Side chains at the interface between a nanobody and an RNase P protein

The target is ribonuclease P protein component 4 from a Candidatus Aenigmatarchaeota archaeon, part of the enzyme that trims precursor transfer RNAs.

Target sequence: MSEHFFPSVESIREIAQERMRILFNLAREEFHKNPKRARRYVELIRKISMKNKVRIPLEIRRFICRKCNSLLVPASTLRVRVKEKKYVVYQCLNCGFKRRFQIKTKQKS

Starting nanobody: QVQLVESGGGLVQAGGSLRLSCAASGSIFFLSDLGWYRQAPGKQRELVATIAIFGPTKYADSVKGRFTISRDNAKNTVYLQMNSLKPEDTAVYYCRHTLRTDDGTEDYWGQGTQVTVSS

This is the structural model for those sequences.
């Protein structure tokens, strides 16, 4: 069964996303030592996503600049500010692309 | 306004295990380094364990090999698995979220959960 099993669509998605997570961890580990290799790992993540038509998991996607595909590392390539305890503003320092998102001011249970 | 909710504390016999959870409200969890601290009566608050945004962990020497910190970014929750508990682990345990910014750090603390280890 396992030796000759053709993966289902769901198994293909799970395998692709696991490979993306592995590549993301490698990119993070290599970022300071070899930024070019870290960038190649990010490019591979995108290629896997496109080839398999699988979304990059949100926890990874948030750390890849949408515009220039730089790995976003806080205090290095990622500038983070908290404004008025209401907003997180973060900016890619490679290309200047900014995003703002709201910190919820009230918690609903 | 970030709300941190600890759970999982209680009374346990020496040698036992507990798992602490700290659920976050709001969207800053994924940008934060996470940690557990503890404070025993009459003592200063001390670091127990940390886990960085991308996964590296650190532990106090007194808990290495017995405690494991982990994070689940999908659930906005940080965990502390505490095994082989000793009476000296008795303390109030606090979770901490640290968001690094240009101007320094923003720290968010939970209310604390009591852990009592009886001999």
């Amino acid at each position: 069964m396992s030796e000759h099993f053709f993966p289902s669509v769901e198994s293909i998605r799970e395998i692709a996303q696991e490979r993306m997570r592995i590549l993301f961890n490698l990119a993070r580990e290599e970022f300071h030592k070899n930024p070019k290799r870290a960038r190649r790992y990010v490019e591979l993540i995108r290629k896997i996503s496109m080839k398999n038509k699988v979304r990059i998991p949100l926890e990874i996607r948030r750390f890849i600049c949408r515009k220039c595909n730089s790995l976003l590392v806080p205090a290095s390539t990622l500038r983070v500010r908290v404004k008025e305890k209401k907003y997180v503003v973060y900016q890619c320092l490679n290309c200047g692309f900014k995003r703002r998102f709201q910190i919820k001011t009230k918690q609903k249970s | 306004q970030v709300q941190l909710v600890e759970s999982g504390g209680g009374l346990v016999q020496a040698g036992g295990s507990l798992r602490l959870s700290c659920a976050a409200s709001g969207s800053i969890f994924f940008l934060s380094d996470l940690g557990w601290y503890r404070q025993a009566p009459g003592k200063q608050r001390e670091l127990v364990a940390t886990i960085a945004i991308f996964g590296p962990t650190k532990y106090a020497d007194s808990v290495k090999g017995r405690f494991t910190i982990s994070r689940d970014n999908a659930k906005n929750t940080v965990y502390l698995q505490m095994n082989s508990l000793k009476p000296e682990d008795t303390a109030v345990y606090y979770c901490r979220h640290t968001l690094r910014t240009d101007d320094g750090t923003e720290d968010y603390w939970g209310q604390g959960t009591q852990v009592t280890v009886s001999s």

The target's site spans helices (F24, R28, L58, E59, R62, F63), strands (R79 to V82, V88, Y90, F101, Q102) and loops (V73, P74, I103 onward), mixing hydrophobic patches with positive charge. The nanobody meets it with its three binding loops, CDR1, CDR2 and CDR3. Numbering is sequential along each chain, not by an antibody scheme.

All structures and binding changes here are computed, and none is confirmed by measurement. Each variant makes replacements in the binder and is compared with the baseline, the best design so far.

The first replacement is L31Y in CDR1, where leucine rests against the target's F63. Taken on its own, it is predicted to favor binding, and it enters the baseline. Tyrosine keeps F63, reaches the target's P74, L78 and Y90, and hydrogen-bonds to its R99 and R62 backbone. A ring with a hydroxyl probably suits this partly hydrophobic, partly polar spot.

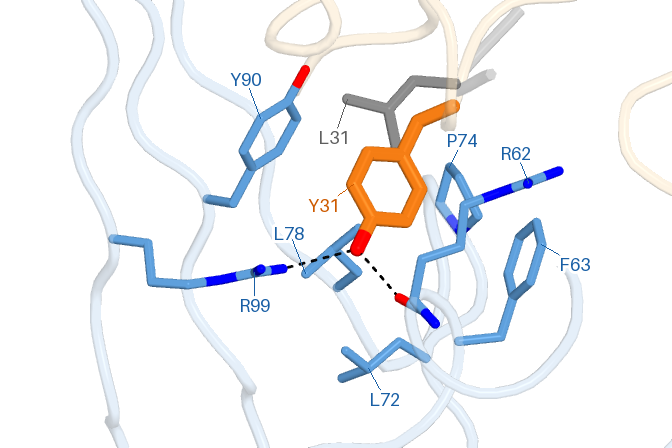
L31Y near the target's R62, F63, Y90 and R99, with the old side chain gray, the new one orange and target residues blue. Only one of the repeated predictions is pictured each time, with dashes for its possible hydrogen bonds; the text goes by what most predictions agree on, which may be fewer bonds.

D102L changes a CDR3 aspartate that forms salt bridges with the target's R79 and R81 and a backbone hydrogen bond with its V80. Modelled in complex, the variant is seemingly a weaker binder and is set aside. Leucine still touches R79, but the salt bridges and backbone bond disappear, as does binder Y31's bond to target R99. Losing a negative charge beside arginines is the likely cost.

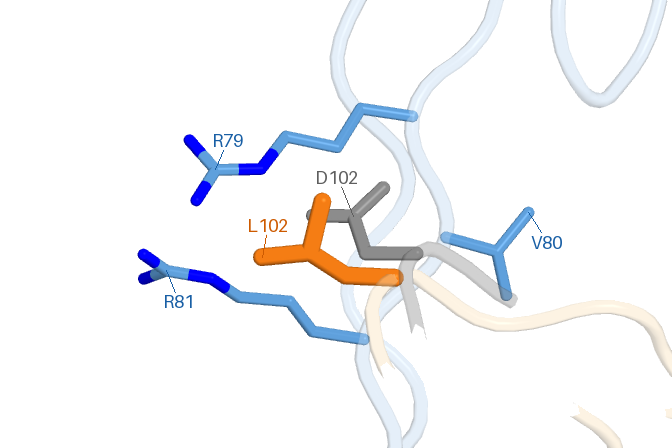
D102L beside the target's R79, V80 and R81.

L99Y with D102S alters that aspartate and a CDR3 leucine lying against the target's V80. My read of the prediction is a large loss in affinity, so the baseline stands. The variant has no reliable placement on the target. Serine gives up the charge and tyrosine may crowd the strand, but their effects cannot be separated.

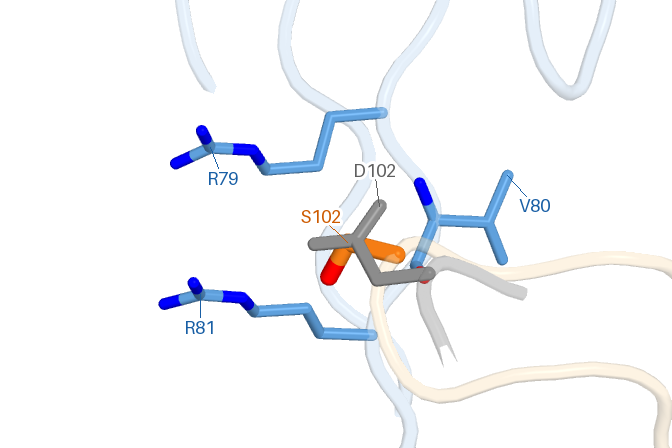
D102S, overlaid on the earlier design's pose, with the target's R79, V80 and R81.

T101P replaces a CDR3 threonine that also touches the target's V80. With this replacement, affinity is expected to fall sharply, and threonine stays. No convincing complex emerges. Proline restricts the backbone, which may distort the loop just where binder D102 pairs with the target's strand.

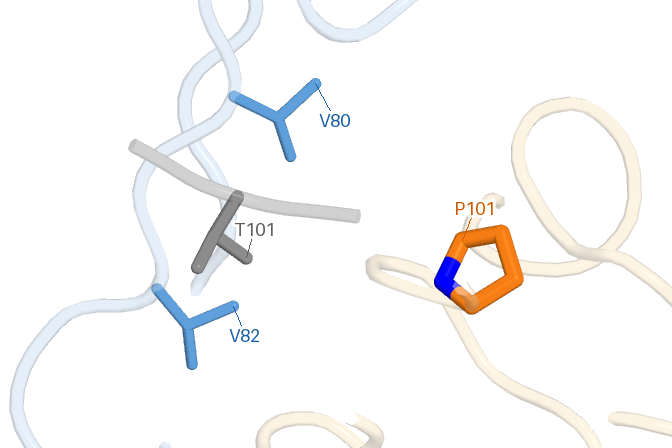
T101P, overlaid on the earlier design's pose, near the target's V80 and V82.

F30Y with Y31R changes neighbors in CDR1. The phenylalanine contacts the target's L58 and R62, while the tyrosine lies among its F63, P74, L78 and Y90. Judged against the baseline, the predicted hold is far looser, and both replacements are dropped. The binding arrangement is uncertain. Arginine near the target's R62 and R99 could be repelled, though F30Y may contribute too.

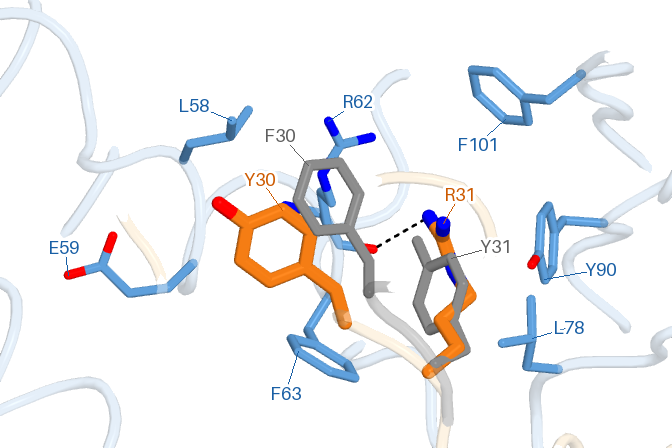
F30Y and Y31R near the target's L58, R62, F63 and Y90.

L99M revisits the CDR3 leucine beside the target's V80. The modelled grip is looser than before, so leucine remains. Methionine touches the target's V88 instead; binder F30 gains target E59, and binder Y31 loses its bond to target R99. The longer, more flexible side chain may fit the strand less snugly.

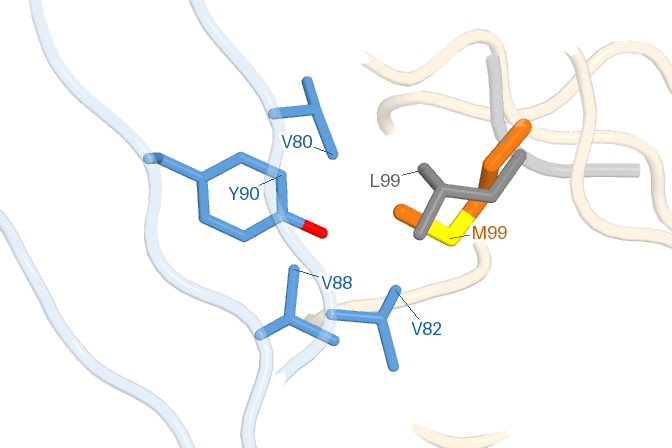
L99M with the target's V80, V82 and V88.

I28L changes a CDR1 isoleucine that sits against the target's I103. By itself, it appears in the prediction to disfavor binding and is not kept. Leucine trades I103 for the target's V88, and binder Y31 again loses its bond to R99. These side chains are equal in size, so the position of the branch probably matters.

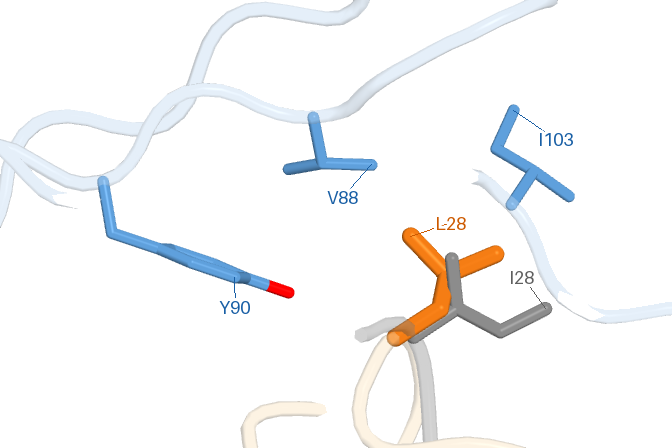
I28L near the target's V88, Y90 and I103.

S27Y with Y31D replaces the tyrosine by the target's F63 and a CDR1 serine that touches its F101 and bonds through the backbone to its Y90. This variant is modelled as a much weaker binder, leaving the baseline unchanged. No trustworthy pose is found. Bulk is added at one position and removed at another, and neither replacement can be blamed individually.

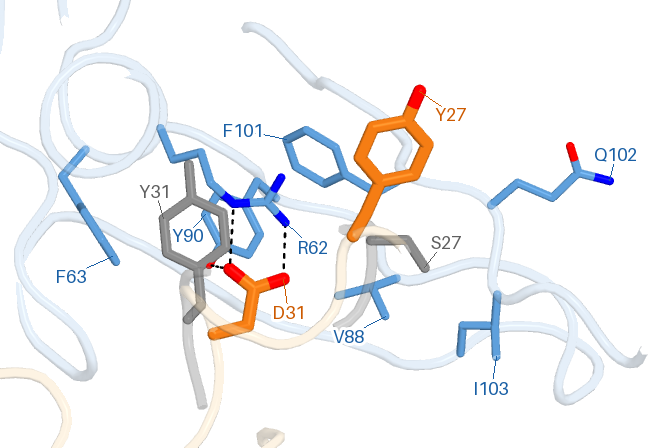
S27Y and Y31D near the target's R62, F63, Y90 and F101.

S27N with F30V changes the same serine and the phenylalanine against the target's L58 and R62. Here the prediction reads as a probable gain in affinity, and both join the baseline. Asparagine preserves the serine's contacts, valine lies against the target's R62 and F63, and the binder's framework N76 gains a hydrogen bond to R62. A smaller residue at 30 may let the loop settle better, though the credit belongs to the pair.

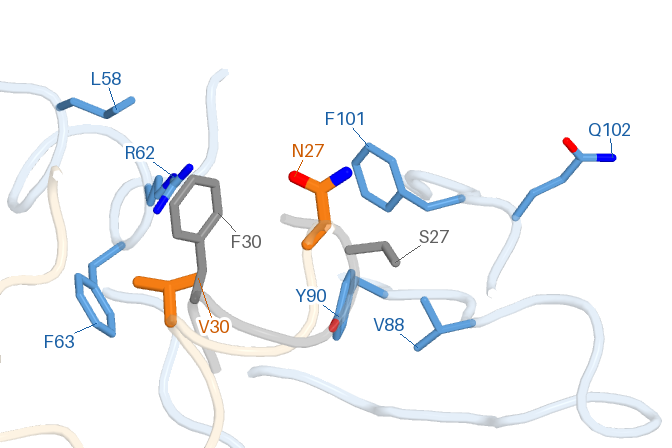
S27N and F30V with the target's L58, R62, F63, Y90 and F101.

N27S with Y31L restores two starting residues, removing the asparagine by the target's Y90 and F101 and the tyrosine bonded to its R62 and R99. Computed affinity drops steeply, and the baseline holds. The complex cannot be placed with confidence. Only V30 now differs from the start, suggesting that valine needs suitable neighbors to be useful.

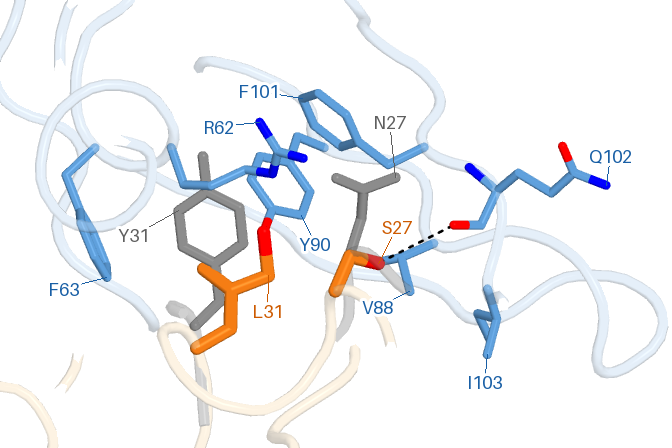
N27S and Y31L near the target's R62, F63, Y90 and F101.

T101G strips the side chain from the threonine touching the target's V80. Against the baseline, the predicted hold is much looser, so it is discarded. There is no dependable pose. Since proline also fares badly here, threonine probably supplies both packing and a suitable loop shape.

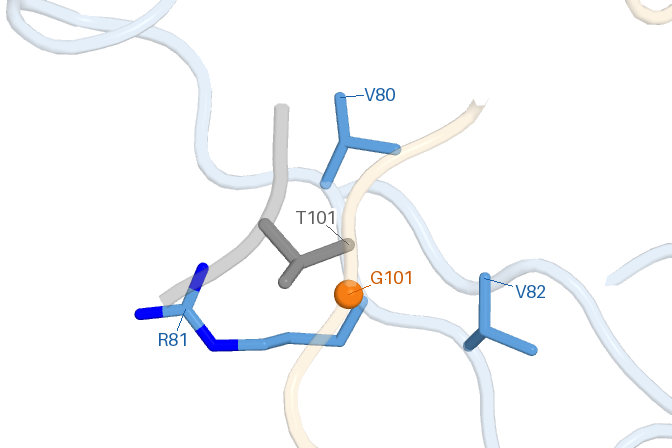
T101G beside the target's V80, R81 and V82.

F54L with D102R changes the aspartate paired with the target's R79 and a CDR2 phenylalanine nestled among its F24, R28, F63 and V73. The expected grip is far looser than before, and neither is adopted. No clear binding mode emerges. Losing the ring and putting positive charge beside R79 are both plausible causes.

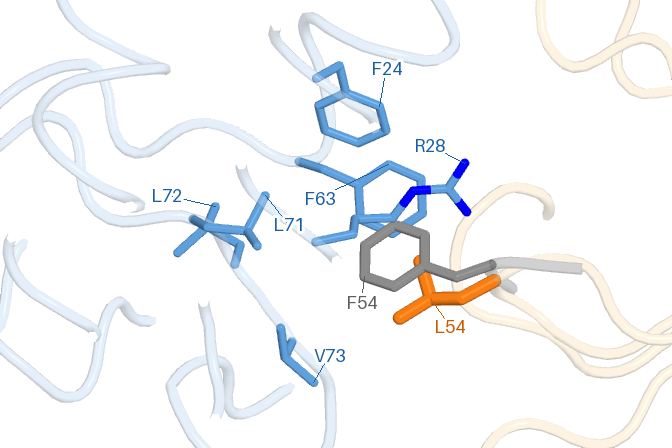
F54L with the target's F24, R28, F63 and V73.

Y31D with E106L replaces the tyrosine spanning the target's F63, P74, L78, Y90 and R99, and a CDR3 glutamate that touches its V82 and forms a salt bridge with its K85. Together they are predicted to favor binding, and they enter the baseline. The pose shifts. Aspartate forms a salt bridge with the target's R62 and a hydrogen bond with its Y90, while leucine keeps V82. Binder N27 leaves Y90 and F101 to bond with the target's R62, Q102 and K104. This polar network may outweigh the lost contacts, although neither replacement is tested alone. Y31D fared very differently beside S27Y, so its surroundings evidently matter.

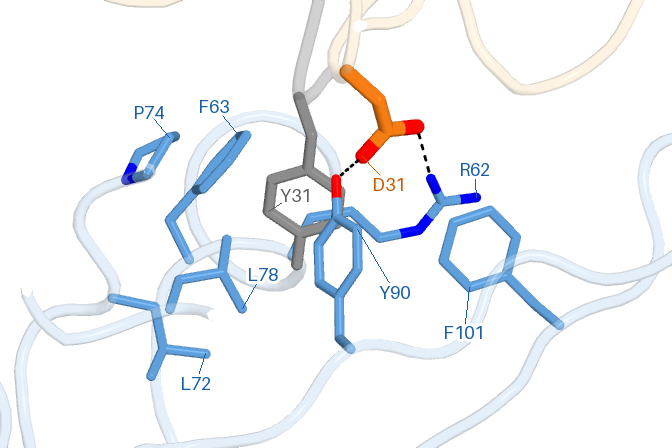
Y31D near the target's R62, F63 and Y90.

F54I with D102L alters the ring among the target's F24, R28, F63, V73 and P74, and the aspartate bridging to its R79. In the model this is a far weaker binder, so the baseline is retained. Its position on the target is unresolved. D102L was already unfavorable alone, and removing the ring may compound that.

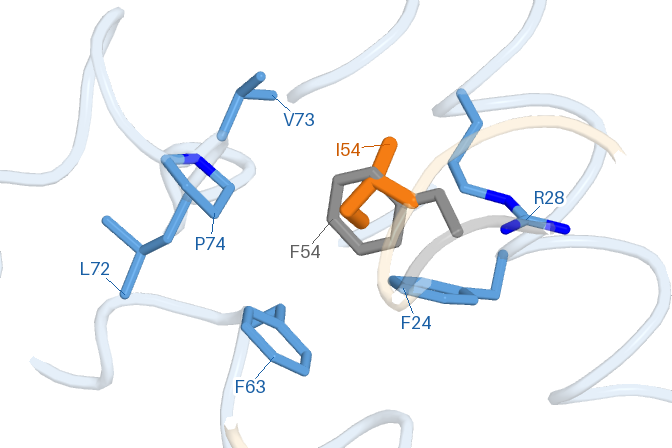
F54I with the target's F24, R28, F63, V73 and P74.

N27G with D31S changes the asparagine bonded to the target's R62, Q102 and K104 and the aspartate paired with its R62 and Y90. I read the prediction as a loss in affinity, and the pair is left behind. Glycine keeps only the backbone bond to R62. Serine hydrogen-bonds to R62 and Y90 and touches the target's F101, but cannot form a salt bridge. The thinner polar network probably explains the decline.

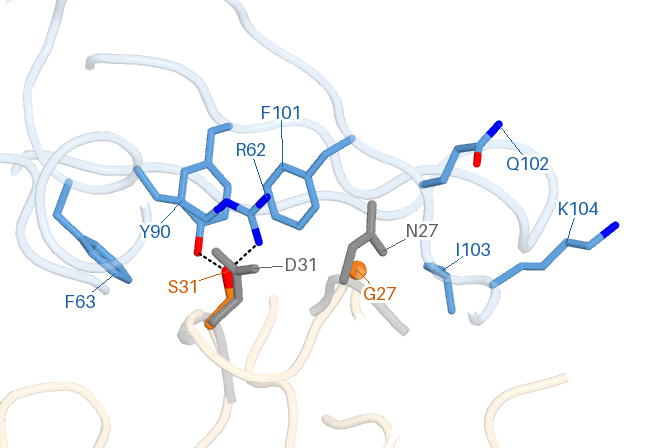
N27G and D31S near the target's R62, Y90, Q102 and K104.

D31L with D102T removes the aspartates that pair with the target's R62 and R79. Affinity is expected to decrease greatly, so both aspartates stay. Leucine lies against the target's R62, Y90 and F101, and threonine keeps R79 and the backbone bond to V80. However, both salt bridges vanish, and binder N27 loses its bonds to R62 and K104. Packing apparently cannot make up for these polar interactions.

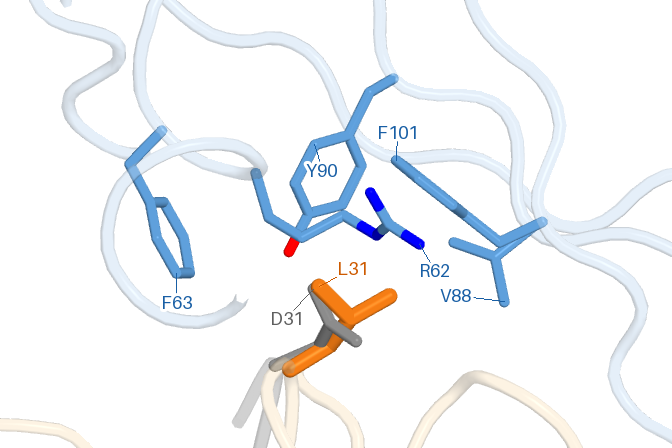
D31L with the target's R62, Y90 and F101.

F54I, now alone, replaces the ring surrounded by the target's F24, R28, F63, V73 and P74. Compared with the baseline, its computed hold is far looser, and phenylalanine stays. Isoleucine reaches only R28 and V73, losing the aromatic partners F24 and F63 as well as P74. Hydrophobicity alone seems insufficient for a pocket that suits a broad, flat ring.

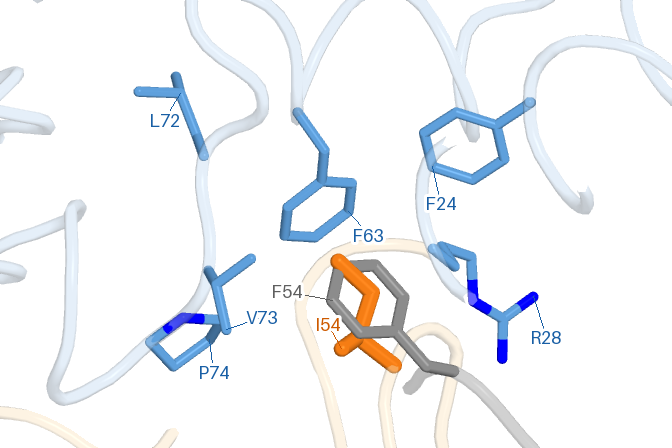
F54I beside the target's F24, R28, F63, V73 and P74.

The best design overall carries S27N, F30V, Y31D (by way of L31Y) and E106L. It is predicted to bind far better than the start, with a confidently modelled interface.

Final nanobody: QVQLVESGGGLVQAGGSLRLSCAASGNIFVDSDLGWYRQAPGKQRELVATIAIFGPTKYADSVKGRFTISRDNAKNTVYLQMNSLKPEDTAVYYCRHTLRTDDGTLDYWGQGTQVTVSS

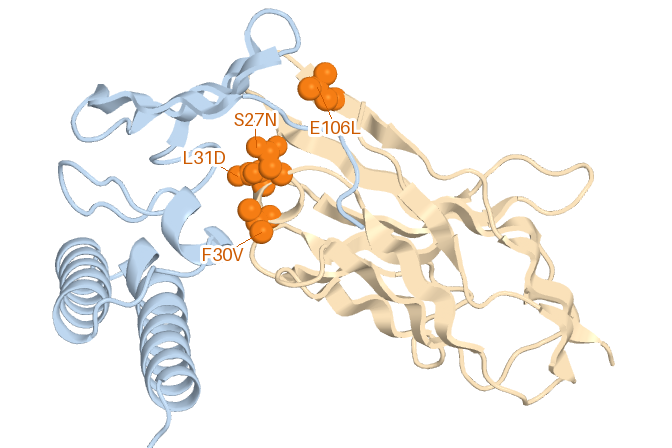
The whole final complex, with the target pale blue, the binder pale orange and side chains that differ from the start as orange spheres.

Against this target, the predictions favor an aromatic anchor flanked by well-placed polar and acidic groups. Binder position 54 wants phenylalanine in the pocket formed by the target's F24, R28, F63, V73 and P74. Binder 102 wants aspartate facing the target's R79 and pairing with the V80 backbone, supported by the binder's T101 and L99.

In CDR1, the predictions favor isoleucine at 28 against the target's I103, and asparagine at 27 together with valine at 30. Binder 31 does best with a side chain able to engage the target's R62: tyrosine in the earlier pose, or aspartate in the later one, accompanied by leucine at 106 against the target's V82.

The predictions argue against aliphatic replacements for binder F54, proline or glycine at 101, and removing the acid at 102. Arginine facing the target's own arginines also looks unpromising, though it appears only in paired replacements. Even conservative swaps such as I28L and L99M cost predicted affinity, so shape deserves as much attention as chemical class.